Researcher: The target is a four helix bundle protein from a Chloroflexota bacterium, possibly just one domain of it: MYQKALFLYDLTWEDCGHLLKDRRGKEVAAQLIRSVGAISANIEEGYGRGYGKDYAYRLRIAQGEARESRGWYWRGRKLLPAEVLDHRLKLLSEIVAMLVPNIKKQRNYKSK

The starting minibinder is: MDDAILREVVRRYRAVLAAGGRFTARDKFKLVVLLSKVLPEDARGIGDPRELDRVLRKAERVAREKGLA

Backbone model:
């Protein structure tokens, strides 16, 4: 999931080229840079804080950012090629799906 | 399948390999877009360099089979 969030950020960076062609896409681009970047940033921070509930908390934040990123991609749909949009929404859905079992695992960490 | 796009995919992939095999952000962007057009099911959800490389190897095989590479 972390490698996918980093890969997605590189793609999002390039997607801003399409979004910034129209003034209405400016806010979408700004929100995507923030929200997509926050996915990997929260995974990084959670990993550094250890196991269990603290990591699960950060992973839930990353999940929320991934869901928000889907929303911003959809809001920008008219400024993105259809194949680009479809790919980004699919990858974000995969990231959300990968976060679910990891959050559950950390919440149920039995060493505590 | 668009043979011209498939040739472009192979050309870009070979350029990446010649430069040391590391995908830049621009490489990732362009190759995912192009692969989505020629191998749409394989390209769907490509989300890391290993998955990208795997689909690019398939694209190269398809191009060779078609006499384009």
């Amino acid at each position: 999931m972390y490698q996918k969030a980093l890969f997605l950020y590189d793609l999002t960076w390039e997607d801003c080229g399409h979004l910034l062609k129209d003034r209405r896409g400016k806010e979408v681009a700004a929100q995507l840079i923030r929200s997509v970047g926050a996915i990997s940033a929260n995974i990084e921070e959670g990993y550094g804080r250890g196991y269990g509930k603290d990591y699960a908390y950060r992973l839930r934040i990353a999940q929320g950012e991934a869901r928000e990123s889907r929303g911003w991609y959809w809001r920008g749909r008219k400024l993105l090629p259809a194949e680009v949009l479809d790919h980004r929404l699919k990858l974000l859905s995969e990231i959300v799906a990968m976060l679910v079992p990891n959050i559950k695992k950390q919440r149920n960490y039995k060493s505590k | 399948m668009d043979d011209a796009i498939l040739r472009e995919v192979v050309r870009r992939y070979r350029a990446v390999l010649a430069a040391g095999g590391r995908f830049t952000a621009r490489d990732k962007f362009k190759l995912v877009v192009l692969l989505s057009k020629v191998l749409p099911e394989d390209a769907r959800g490509i989300g890391d360099p290993r998955e990208l490389d795997r689909v690019l190897r398939k694209a190269e095989r398809v191009a060779r089979e078609k006499g384009l590479a």

Where do they meet?

Modeller: On a helical face of the target, where F7, L11, H87 and L91 lie among charged residues such as K4, D10, E14, E83 and K90. All structures and binding outcomes here are computed, and none has been measured. Changed residues are always the binder's, and the partners they touch are the target's.

Researcher: A43 in helix 3 grazes target H87, and loop residue G47 grazes Q3, K4, F7 and L91. Should I prioritize A43->L with G47->A?

Modeller: No, predicted binding falls sharply, with no reliable pose. These spots may lack room for larger side chains.

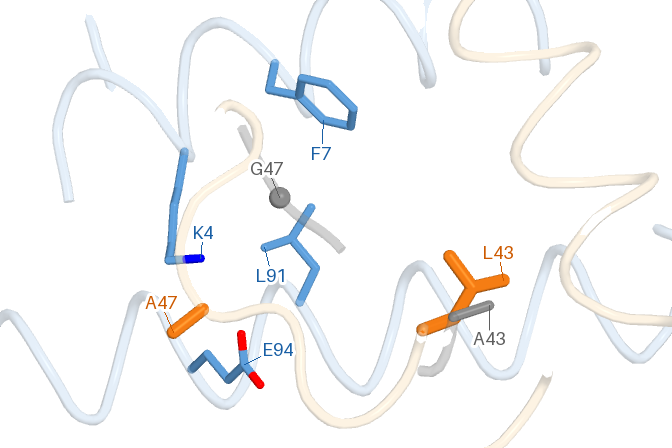
G47->A and A43->L overlaid on the earlier pose near K4, F7, L91 and E94, with old side chains gray, new ones orange and target residues blue. Each close-up shows one of several predicted models, with close polar atoms joined by dashes; some don't hold up in repeat predictions, and the text doesn't count them.

Researcher: A25 in helix 2 rests on target D10, and loop residue D48 forms a salt bridge with K4. Will A25->K with D48->W bind worse?

Modeller: Yes, far worse in the prediction, and its placement is uncertain. Either bulky replacement could crowd the interface.

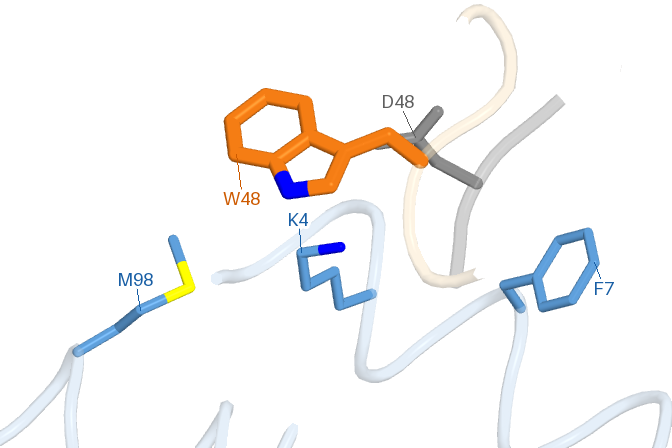
D48->W overlaid on the earlier pose near target K4, F7 and M98.

Researcher: E51 in helix 4 also pairs with target K4. I'm considering E51->Q with G47->R in the loop. Better or worse?

Modeller: Much worse, with no dependable pose predicted. Glutamine gives up the charge, and arginine may not fit where glycine lies against the target.

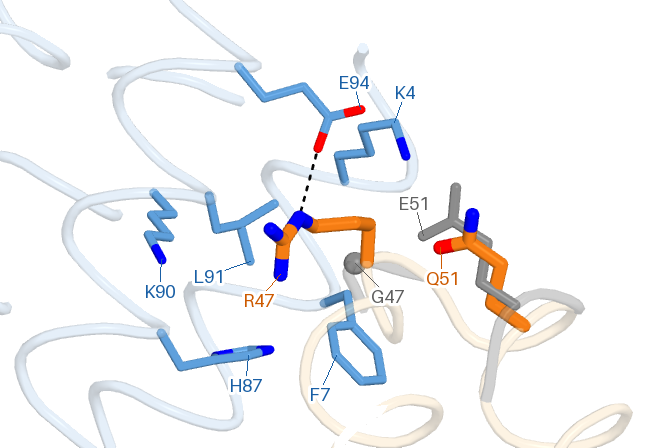
G47->R and E51->Q near target K4, F7, H87 and L91.

Researcher: V32 in helix 2 sits against target F7 and H87. Is V32->I a priority, with D48->S replacing that K4 partner?

Modeller: Yes, predicted binding rises, making this the best design so far. I32 keeps both contacts and reaches L11, while S48 loses the salt bridge and only brushes F7. Binder A25 gains target E14, and binder L52 leaves F7. Isoleucine's extra carbon plausibly fills a hydrophobic gap, though neither change is tested alone.

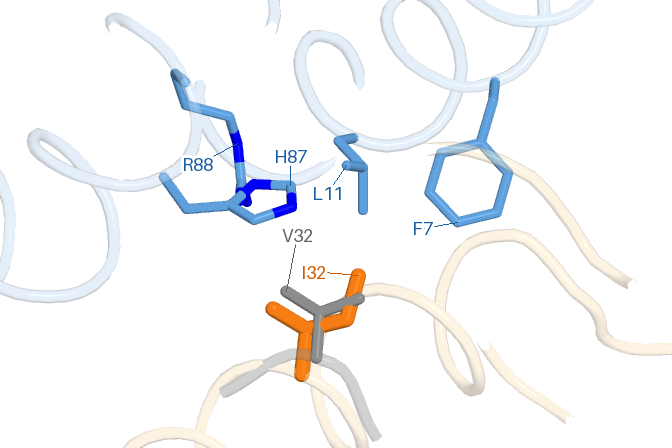
V32->I near target F7, L11, H87 and R88.

Researcher: In that design, K37 in helix 2 just reaches target E83, and R44 in helix 3 lies against K90. Does adding K37->E and R44->S weaken binding?

Modeller: Yes, greatly, by the prediction, which finds no convincing pose. Glutamate may repel E83, and serine may be too short to reach K90.

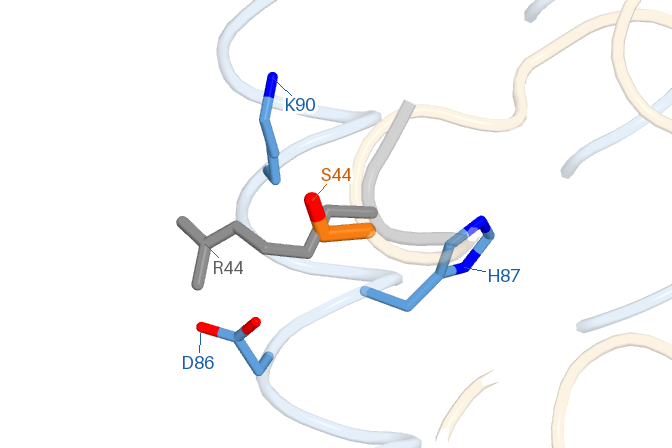
R44->S overlaid on the earlier pose near target D86, H87 and K90.

Researcher: In helix 2, K28 lies on target F7 and pairs with D10, while S36 touches E83. Would K28->Q with S36->Q be better or worse to order?

Modeller: Far worse, computationally, and the pose is unresolved. Glutamine cannot supply the charge for D10 and may be too large at 36.

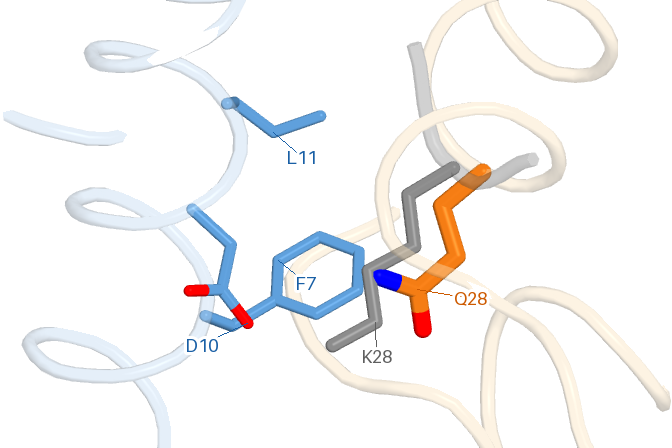
K28->Q near target F7, D10 and L11.

Researcher: Should I favor K28->R at that F7 and D10 contact, with R44->M beside target K90?

Modeller: No, expected binding drops steeply. Yet R28 keeps F7 and the D10 salt bridge, and M44 touches D86 and K90. The contacts don't explain the loss.

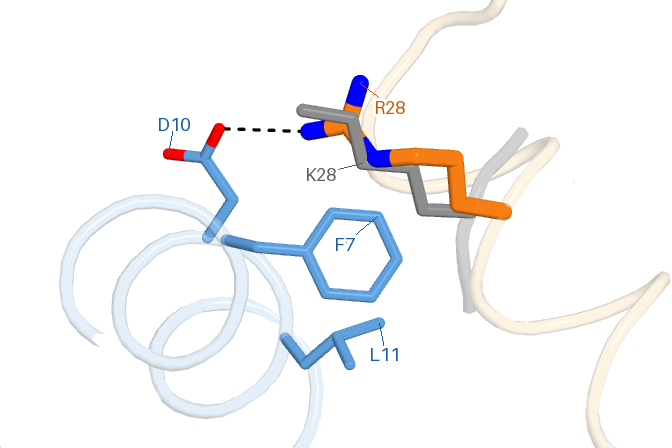
K28->R near target F7, D10 and L11.

Researcher: Loop residue I46 presses on target F7, and its backbone hydrogen-bonds to H87. Is I46->L worse, together with K37->V near E83?

Modeller: Yes, it is predicted to bind worse. L46 keeps both interactions, while V37 has no steady partner. Leucine's different branching or the lost positive charge near E83 could be responsible.

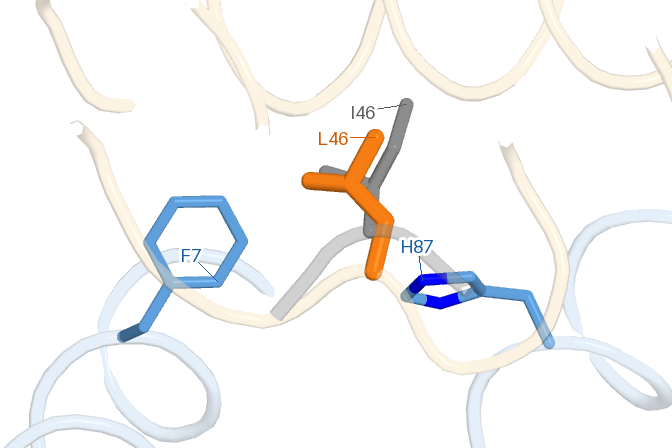
I46->L near target F7 and H87.

Researcher: F29 in helix 2 lies across target E14 and H18. How does F29->L compare, with I46->T in the loop?

Modeller: Modelled binding is far weaker, with no trustworthy pose. Both changes shrink hydrophobic side chains, probably leaving less surface to bury.

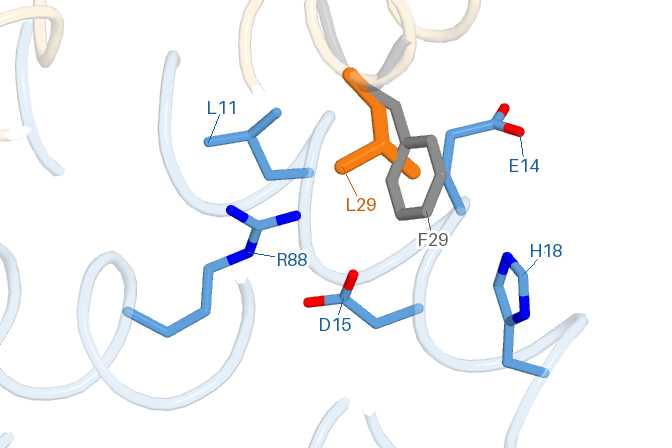
F29->L overlaid on the earlier pose near target L11, E14, D15 and H18.

Researcher: R26 in helix 2 now only skims target E14. Should I prioritize R26->N with S36->K, at the E83 contact?

Modeller: No, predicted binding falls a long way, and the pose is in doubt. Lysine near E83 sounds complementary, but it may not fit, and R26's charge is lost too.

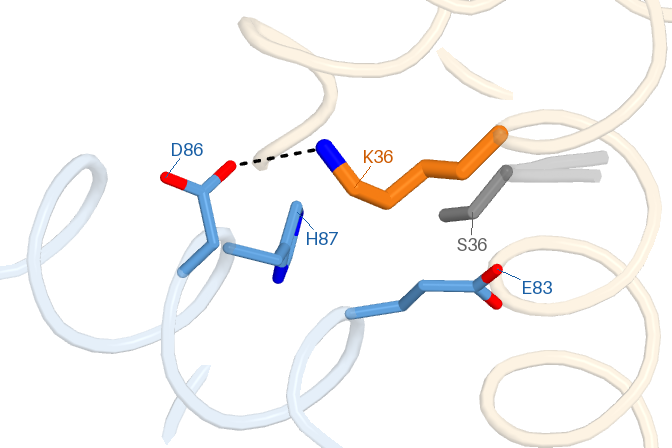
S36->K near target E83, D86 and H87.

Researcher: I32 touches target F7, L11 and H87, and I46 shares F7. Will I32->K with I46->M bind worse?

Modeller: Yes, much worse in the model, with no settled placement. Burying lysine's charge in a hydrophobic patch is probably costly, and methionine may fit less snugly.

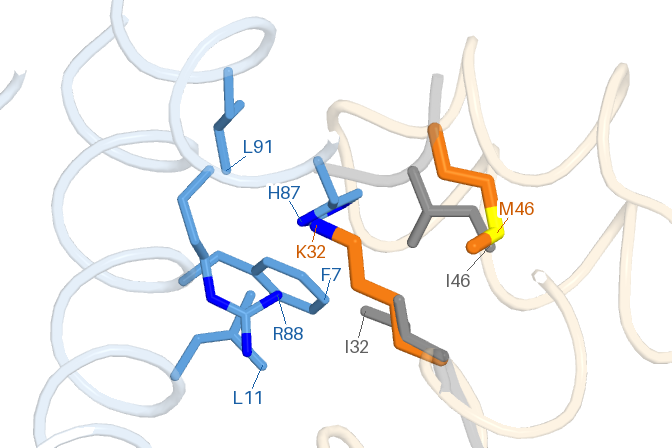
I32->K and I46->M overlaid on the earlier pose near target F7, L11, H87 and L91.

Researcher: V9 in helix 1 has no steady target contact, and P49 in helix 4 rests on F7. Is V9->I with P49->D better or worse?

Modeller: Better; predicted binding improves, and this becomes the best design so far. I9 still has no steady partner and D49 only grazes F7, so contacts don't explain the gain. The changes may instead support the binder's fold; aspartate often suits the start of a helix.

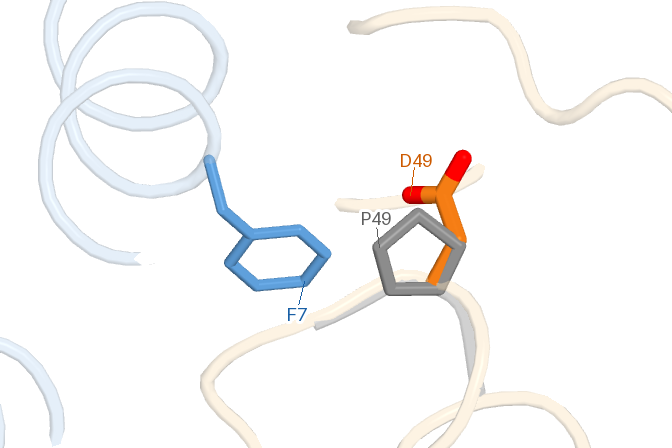
P49->D near target F7.

Researcher: S48 now brushes target F7, and E51 brushes K4. Do S48->R and E51->Q deserve priority?

Modeller: No, computed binding falls heavily. R48 touches Q3, and Q51 still skims K4. Adding positive charge and removing negative charge near that lysine is probably unfavorable.

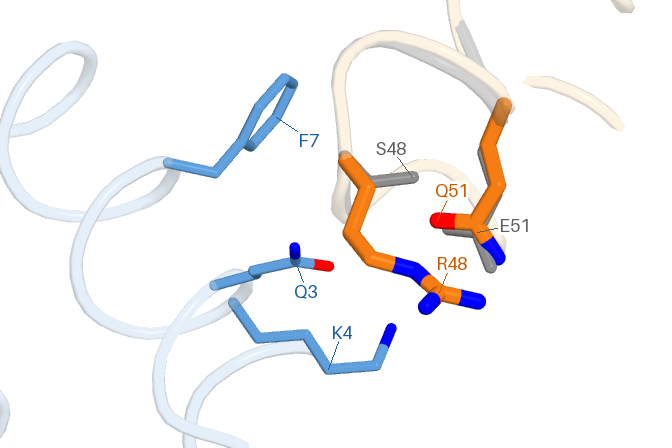
S48->R and E51->Q near target Q3, K4 and F7.

Researcher: Is S48->F at that loop position going to bind worse, with S36->N beside target E83?

Modeller: Yes, the prediction is worse. F48 gains Q3 and K4, but N36 loses E83. Every larger replacement at either position comes in a losing variant, suggesting both prefer small residues.

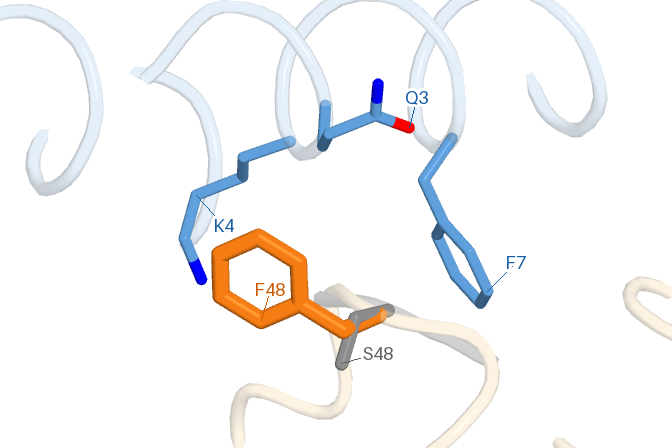
S48->F near target Q3, K4 and F7.

Researcher: R44 lies on target K90, and E51 is near K4. Would R44->E with E51->A be better or worse to order?

Modeller: Worse; expected binding drops. E44 touches K90 without forming a salt bridge, and A51 has no steady contact. The lost charge near K4 may matter, as may a new acid near target D86.

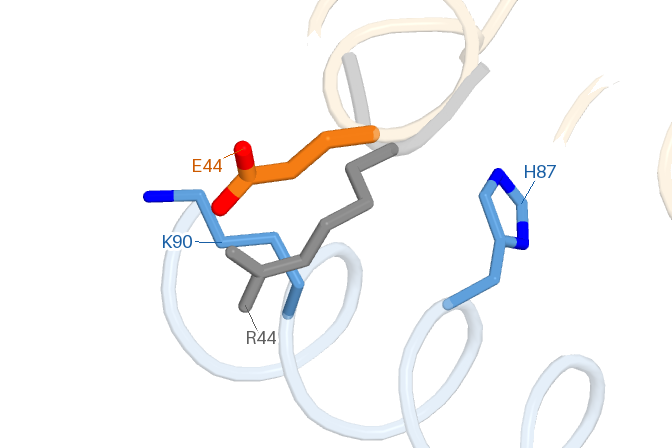
R44->E near target H87 and K90.

Researcher: F29 now covers target E14, D15, H18 and V84. Should I prioritize F29->D with G47->V, beside F7 and L91?

Modeller: No, predicted binding falls drastically, with no credible pose. Aspartate would face acidic neighbors, and valine, like alanine and arginine, may crowd glycine's spot.

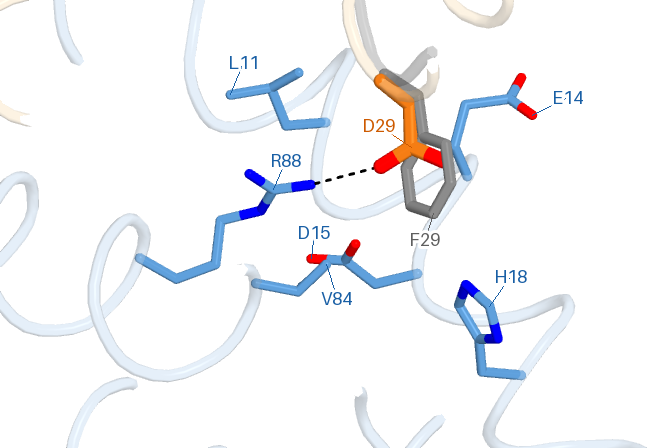
F29->D near target E14, D15, H18 and V84.

Researcher: Does F29->R on that patch bind worse, with K28->R by target F7 and D10?

Modeller: Yes, far worse as modelled, and the placement is unreliable. Charge complementarity may not replace a flat ring, though K28->R also appears in an earlier large loss.

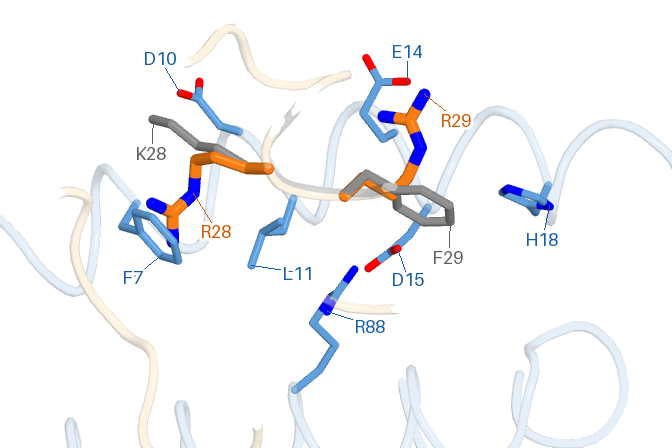
F29->R and K28->R overlaid on the earlier pose near target F7, D10, E14, D15 and H18.

Researcher: L31 in helix 2 has no steady target contact. Is L31->F better or worse, with F29->Y on that same patch?

Modeller: Better; predicted binding improves, and both changes are kept. Y29 lies on E14, H18 and V84, drops D15 and adds a hydrogen bond to H18. Keeping the ring while adding a hydroxyl plausibly helps, though F31, still without a steady partner, could contribute through the fold.

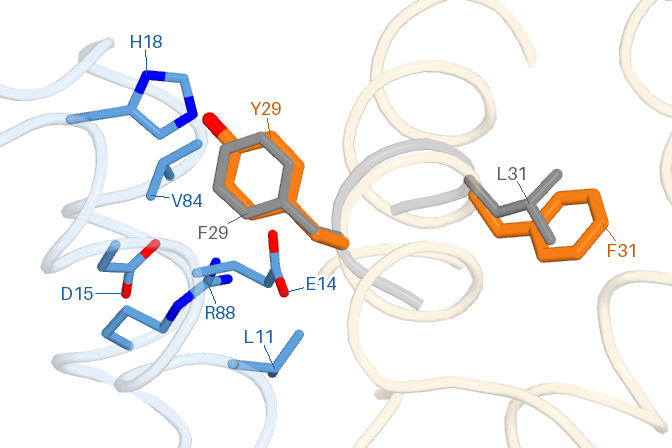
F29->Y and L31->F with target L11, E14, H18 and V84.

Researcher: Which design is best overall?

Modeller: That one, carrying V9->I, F29->Y, L31->F, V32->I, D48->S and P49->D. It is predicted to bind far better than the start, with a confidently modelled interface: MDDAILREIVRRYRAVLAAGGRFTARDKYKFIVLLSKVLPEDARGIGSDRELDRVLRKAERVAREKGLA

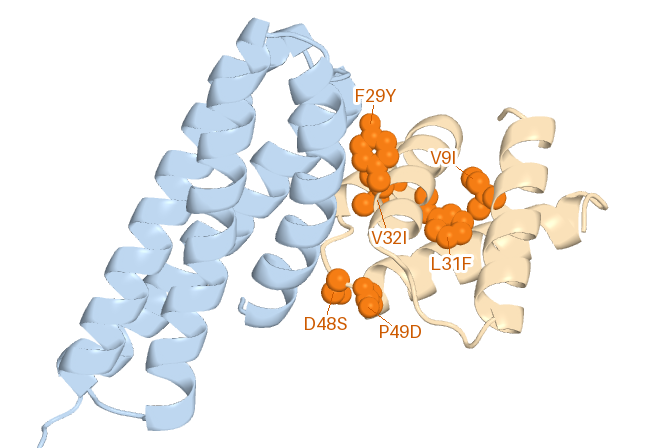
The final complex, with the target pale blue, the binder pale orange and side chains that differ from the start as orange spheres.

Researcher: What does this target want from a binder?

Modeller: The predictions favor a hydrophobic core around target F7, with binder I32 also reaching L11 and H87, and I46 hydrogen-bonding to H87 through its backbone. Position 29 favors an aromatic ring, best as tyrosine against target H18. Around these, binder K28, R44 and E51 form salt bridges with target D10, D86 and K4. Small residues suit binder positions 25, 36 and 48, and glycine suits 47.

The predictions disfavor bulk at those small positions, charge at 29 or 32, and even conservative swaps at 28 or 46. Because the changes come in pairs, each single-position preference remains an inference.